User: The target is a DUF4435 domain-containing protein: MMIEQVPKILLVEGIDDKKVIEKLFQRRKIVFEDFAVHNCEGLEKLLKILPTQIMAGSYDVMGVIADADEDADQRWRTLRNILTGAGYENVPGVPDAGGVILEDPDEELPKIGVWLMPDNRIDGAVEDFIRLLIPEGDALLPIAEKKVENLIAGKLNRFSVSHRSKALIHTWLAWQERPGKQLGSAITYRFVRTQAYLLDDGRAGCFVRWLKELFR

The starting minibinder is: MTENEKLIIETVEKSDKLYQENGLTEGVLEEFAVLTTEMLAYLGDSKEDKRFFRKNFKKLFKRILEEEQ

Here is the predicted structure of the unmutated complex.
Amino acid sequence: MMIEQVPKILLVEGIDDKKVIEKLFQRRKIVFEDFAVHNCEGLEKLLKILPTQIMAGSYDVMGVIADADEDADQRWRTLRNILTGAGYENVPGVPDAGGVILEDPDEELPKIGVWLMPDNRIDGAVEDFIRLLIPEGDALLPIAEKKVENLIAGKLNRFSVSHRSKALIHTWLAWQERPGKQLGSAITYRFVRTQAYLLDDGRAGCFVRWLKELFR
Amino acid sequence: MTENEKLIIETVEKSDKLYQENGLTEGVLEEFAVLTTEMLAYLGDSKEDKRFFRKNFKKLFKRILEEEQ
Repeated sequence: MMIEQVPKILLVEGIDDKKVIEKLFQRRKIVFEDFAVHNCEGLEKLLKILPTQIMAGSYDVMGVIADADEDADQRWRTLRNILTGAGYENVPGVPDAGGVILEDPDEELPKIGVWLMPDNRIDGAVEDFIRLLIPEGDALLPIAEKKVENLIAGKLNRFSVSHRSKALIHTWLAWQERPGKQLGSAITYRFVRTQAYLLDDGRAGCFVRWLKELFR
Repeated sequence: MTENEKLIIETVEKSDKLYQENGLTEGVLEEFAVLTTEMLAYLGDSKEDKRFFRKNFKKLFKRILEEEQ
């Protein structure tokens, strides 16, 4: 609980999530005053501290980014139960595709937003959010997908199946102009010759709109 | 004072005692999470009791942060 002493906080699961957010802010030139992104060091810790952080009243605005993982519906139910338990009313039964923002009309509870990675709909994580930013028609992504699936089918994968998305995106990154980029670095990467961005951040529009509505 | 208000004050005082005895450690923060979650579950749908709980816990936590600076 030695977390940021600012009125606006965005809670994320891990360092990769934090770096993705920071690089997206850099690329989109997003600046929020009196704001921090906090790495909770895992979903379990994030969920555990969330009720206490709401009750502690240290923040005027809170954001929560959590991976949907293997069961988006169950993940949302867990978060919804925490929010209703804390006293938020009108928490939706399913998250909106544009993200969830809850306000307390009595202004007793902080304004709070929730986003399930990748897109409030499908199972997955921040790796799948990055995958959704790969330009349509990319020739390498289908090849990487086939290779990863063939490894799993042949039982040649050394990664657990729960890390399929991580294996896929890092394989795809290994084939880029500069191999071995991290997820966040891919957001800001530009091809040497054309100066075009590797990733199409236009497909992050709903996510960026949610961030701006929450923290601005 | 109502029965729920008594339990709320006891929970906040227990939290304060844990802090005073141990400092603001990861273990104390984990106990805060447990106590908060249990109190919110106990208070159920009572918006008034949850507001009373938040008011008192917020006051405690503000003092803790000032002492830690």

All structures and outcomes here are computational predictions, judged at the binding interface rather than measured.

Say we engineer F32L and K58Y into the binder. Gain, loss, or no real change in binding?

Expert: A large predicted loss. In the parent, F32 on helix 2 only grazes target T52, while K58 on helix 3 rests against target A56 and G57. The mutant cannot be placed reliably on the target, and this design alone cannot separate the two mutations.

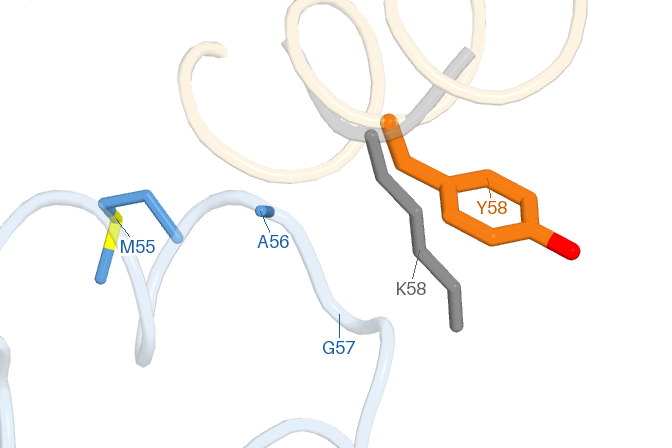
K58Y overlaid on the parent's pose near target M55, A56 and G57, with the old side chain gray, the new one orange and target residues blue. These views use one predicted model apiece and draw its polar contacts as dashes; only those that persist from model to model count as bonds in the text.

User: Does T36W hurt the binder's binding?

Expert: Yes, it badly hurts predicted binding. T36, on helix 2, nestles against target P51, T52 and M55, and with tryptophan there no convincing complex emerges. The bulky indole probably cannot fit a space that suits threonine.

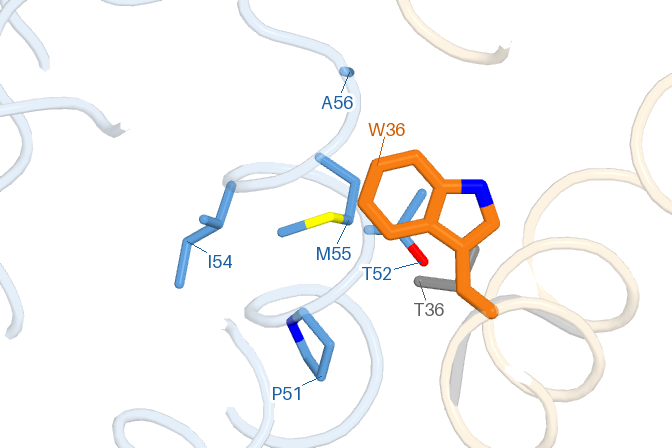
T36W overlaid on the parent's pose, with target P51, T52 and M55.

User: Suppose someone swaps in K58Y alone. Is that an upgrade for binding?

Expert: No, a steep predicted downgrade, even with F32 intact. The binding arrangement again becomes uncertain. Lysine's slender, flexible chain may lie along target A56 and G57 in a way that a rigid ring cannot.

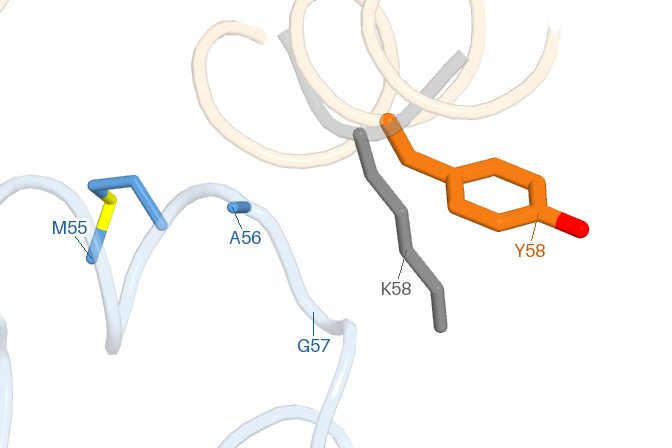
K58Y superimposed on the parent's pose beside target M55, A56 and G57.

User: Are L29W and K50Y together likely to hurt the interaction?

Expert: Yes, they are predicted to hurt it severely. The parent's L29, on helix 2, touches target M1, and K50, on helix 3, hydrogen-bonds to the backbone of target G85. The mutant's placement is too doubtful to read contacts from. Losing that bond could matter, but neither mutation is isolated.

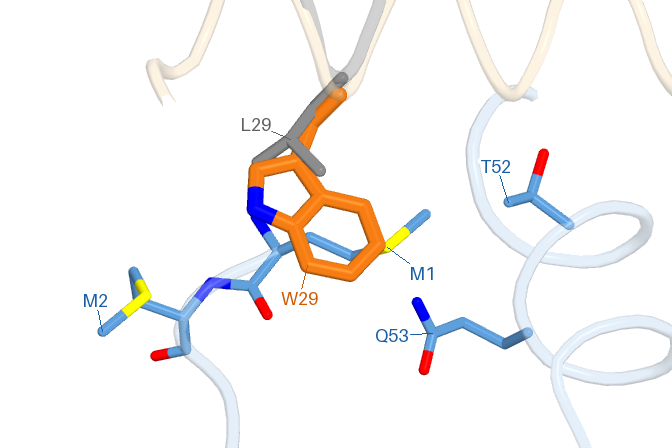
L29W overlaid on the parent's pose near target M1, M2, T52 and Q53.

User: Can you tell me whether R54L improves or worsens binding?

Expert: It greatly worsens modelled binding, leaving no dependable complex. From helix 3, R54 hydrogen-bonds to the backbone of target I54 and E108 and leans on M55 and L109. Leucine is shorter and its side chain cannot donate hydrogen bonds, so an anchor is probably lost.

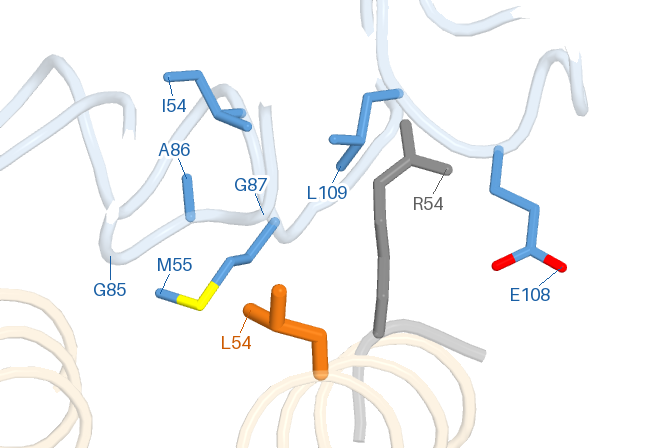
R54L with target I54, M55, E108 and L109.

User: Is R51Y with K58W expected to be affinity-enhancing or affinity-reducing?

Expert: Expected to be strongly reducing, with no trustworthy placement on the target. The parent's R51, on helix 3, forms a salt bridge with target D106 and touches E108. Tyrosine removes that charge, while K58W puts another ring where lysine meets target A56 and G57. Either could be responsible.

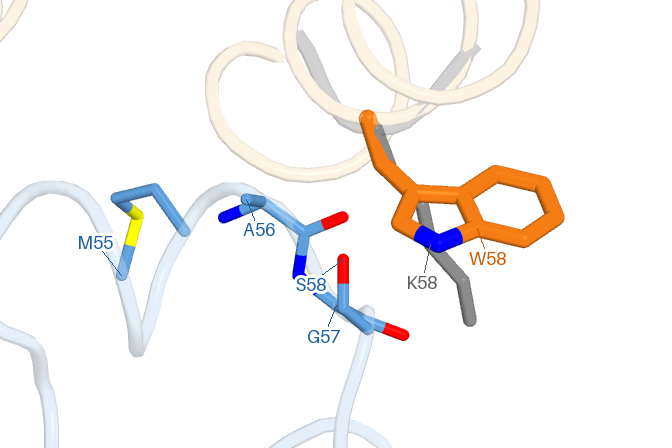
K58W laid over the parent's pose near target A56, G57 and S58.

User: Say we introduce L29Q and T36V. Gain, loss, or no real change?

Expert: A predicted gain, and this design becomes the parent. Q29 keeps leucine's contact with target M1, and V36 keeps threonine's with target P51, T52 and M55, although binder R51 slips away from target E108. Valine replaces a hydroxyl with a methyl at nearly the same size, which plausibly suits this largely nonpolar patch. Still, the credit belongs to the pair.

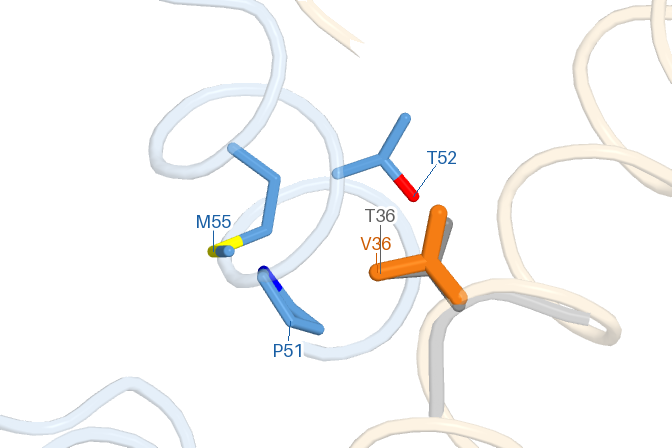
T36V with target P51, T52 and M55.

User: Does F32H with R54L hurt the new parent's binding?

Expert: Yes, predicted binding falls sharply, and the binder has no clear seat on the target. F32 has only a glancing contact with target T52, whereas R54 bonds to the backbone of target I54 and E108. R54L is damaging alone in the starting design, so it may suffice here. The effect of F32H is unresolved.

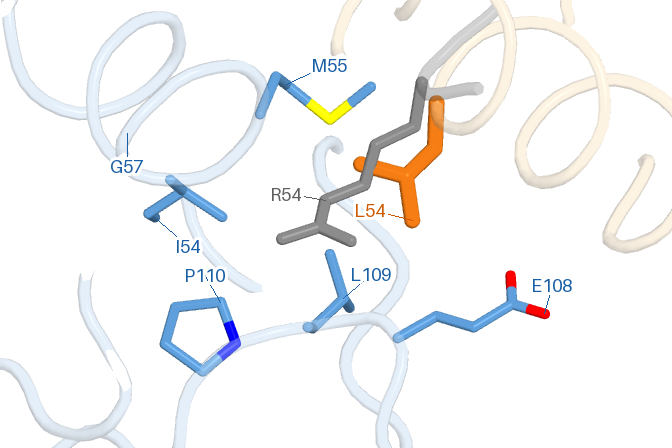
R54L beside target I54, M55, E108 and L109.

User: Suppose someone swaps in R54I. Would that be an upgrade?

Expert: No, a major computed downgrade, with no credible bound arrangement. Isoleucine could in principle offer hydrophobic contact to target M55 and L109, but like leucine it cannot replace arginine's bonds to the target backbone. Both results suggest that this position needs reach and hydrogen-bond donors.

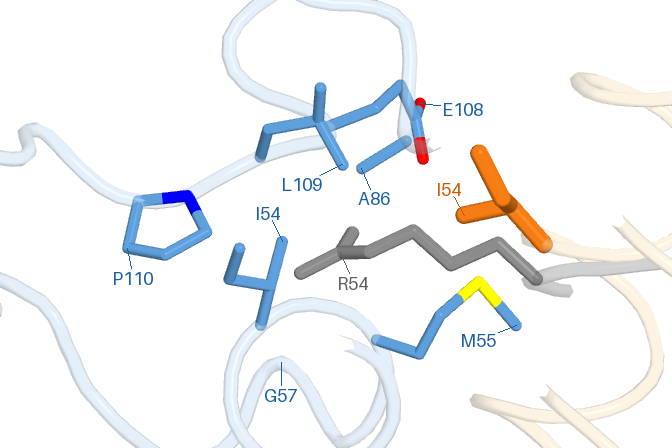
R54I with target I54, M55, E108 and L109.

User: Could you tell me whether L40T is likely to hurt the interaction?

Expert: Yes, it is predicted to hurt a great deal. On helix 2, T40 still touches target M55, as L40 does. Binder V36 loses target T52, while binder E30 and R51 gain salt bridges to target K48 and E108, respectively. These contacts do not readily explain so large a drop, though smaller, more polar threonine may cover the methionine poorly.

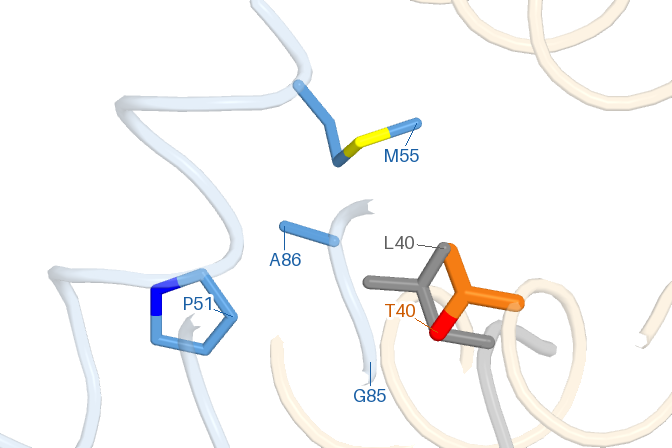
L40T near target P51, M55, G85 and A86.

User: Does L40F with R51M improve or worsen binding?

Expert: It worsens predicted binding markedly, and the new contacts cannot be assigned with confidence. Phenylalanine may crowd the spot where L40 meets target M55, and neutral methionine cannot keep R51's salt bridge to target D106. Their shares of the loss are unknown.

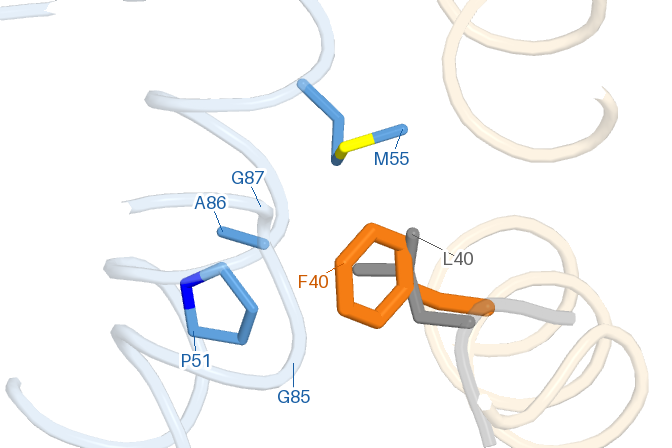
L40F near target P51, M55, G85 and A86.

User: Is E10K expected to enhance or reduce affinity?

Expert: Expected to do neither, so the parent stays. Position 10 is on helix 1, where neither side chain makes lasting contact with the target, probably explaining why a charge reversal is tolerated. Elsewhere, binder R51 picks up contact with target E108, and binder L65 loses target M2.

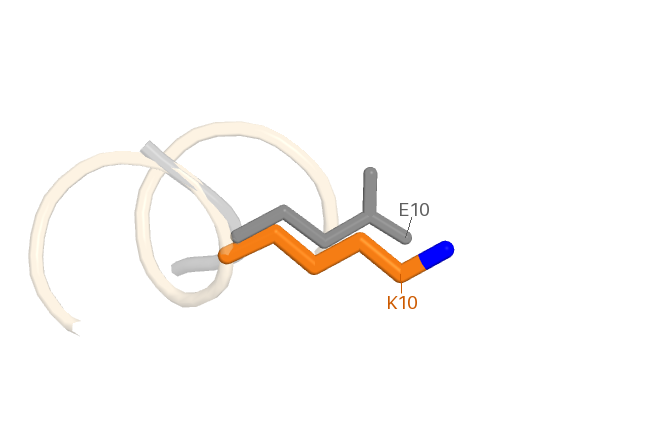
E10K, with no target residue close enough to draw.

User: Say we build in K58L and F61G. Gain, loss, or no real change?

Expert: A heavy predicted loss. L58 keeps lysine's contact with target A56 but loses G57. Further along helix 3, F61 sits against target A56, which G61 hardly reaches, and binder F57 also loses target T52. Glycine removes an aromatic surface and may loosen the helix, though K58L could contribute too.

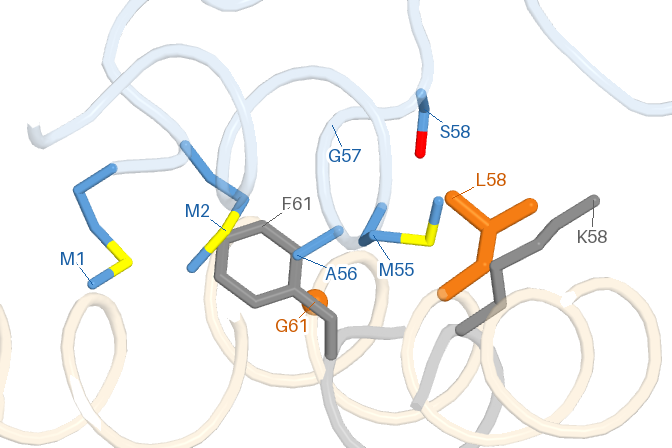
K58L and F61G with target M55, A56, G57 and S58.

User: Do S15M and E30D hurt binding?

Expert: No, they help predicted binding, and both carry forward into the parent. On helix 2, D30 forms a salt bridge with target K48, where E30 has no persistent contact. Position 15, on helix 1, makes no steady contact before or after. Binder L40 also gains target G85, while binder V36 loses target T52. The shorter aspartate may position its charge better, but an indirect effect of S15M cannot be excluded.

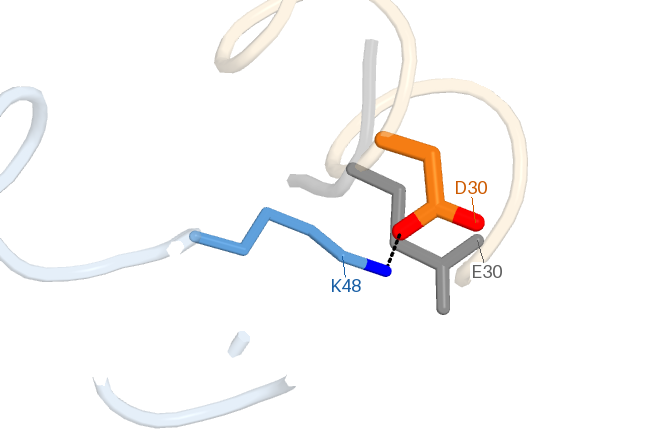
E30D with target K48.

User: Suppose someone swaps in F61Y. Is that an upgrade?

Expert: Yes, a predicted upgrade, making this the parent. Y61 preserves phenylalanine's contact with target A56 and adds a hydrogen bond to target Q53. The likely benefit is that the hydroxyl reaches a polar partner without sacrificing the ring's packing.

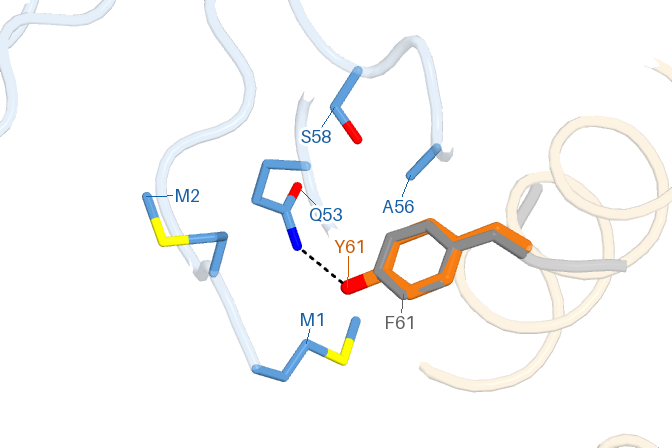
F61Y with target M1, Q53 and A56.

User: Is R51A with F53Y likely to hurt the interaction?

Expert: Yes, the modelled interaction is weaker. In this parent, R51 forms salt bridges with target D106 and E108, and alanine loses both. On helix 3, Y53 meets target M55 just as F53 does, but binder V36 loses its contact with that methionine. The missing charge is a plausible cause, although F53Y is not cleared.

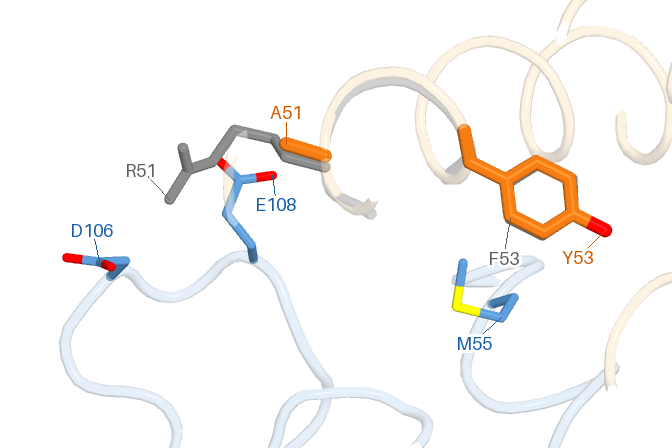
R51A and F53Y with target M55, D106 and E108.

User: Can you tell me whether Q29W improves or worsens binding?

Expert: Neither; it looks neutral in the prediction, so Q29 stays. In this parent, Q29 touches target M1 and hydrogen-bonds to its backbone. W29 does both and also reaches target T52, without evident benefit. This tolerance hints that K50Y is the trouble in the L29W and K50Y design, though the parents differ.

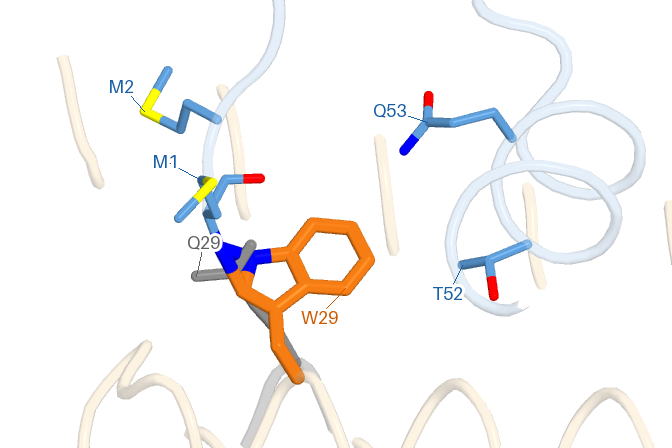
Q29W near target M1, M2, T52 and Q53.

User: Which design is best overall?

Expert: The one combining S15M, L29Q, E30D, T36V and F61Y. Its predicted binding is far better than the starting design's, and its interface is confidently modelled.

Its sequence is: MTENEKLIIETVEKMDKLYQENGLTEGVQDEFAVLVTEMLAYLGDSKEDKRFFRKNFKKLYKRILEEEQ

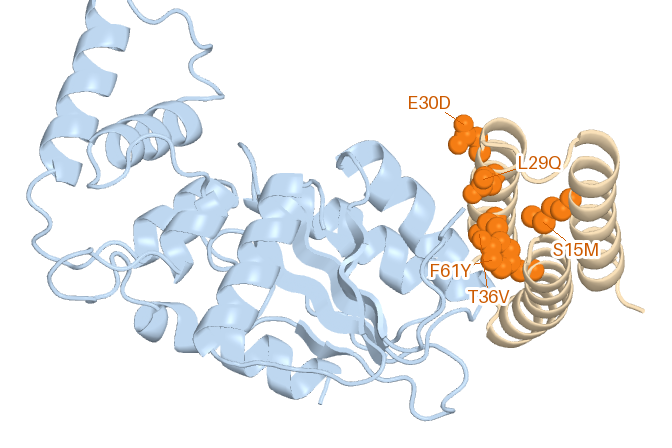
The whole final complex, with the target pale blue, the binder pale orange and side chains that differ from the start as orange spheres.

User: What does this target want from a binder?

Expert: The predictions favor a closely fitted nonpolar core on binder helices 2 and 3, with V36, L40, F53 and F57 around target M55. Position 36 seems to need a small side chain, and position 40 does best with leucine among those tried.

Around that core, they favor polar groups that reach specific partners: R54 for the backbone of target I54 and E108, K50 for that of target G85, and Y61 for target Q53 and A56. Basic K47 and R51 match the target's acidic E89, D106 and E108, while D30 pairs with target K48. Flexible K58 suits target A56 and G57. Some of these preferences rest only on contacts or paired mutations.

Binder positions 10 and 29 tolerate some change. The clearest things to avoid are tryptophan at 36, threonine at 40, branched hydrophobic residues at 54 and aromatic rings at 58. Paired mutations also caution against removing the charge at 50 or 51, or the ring at 61.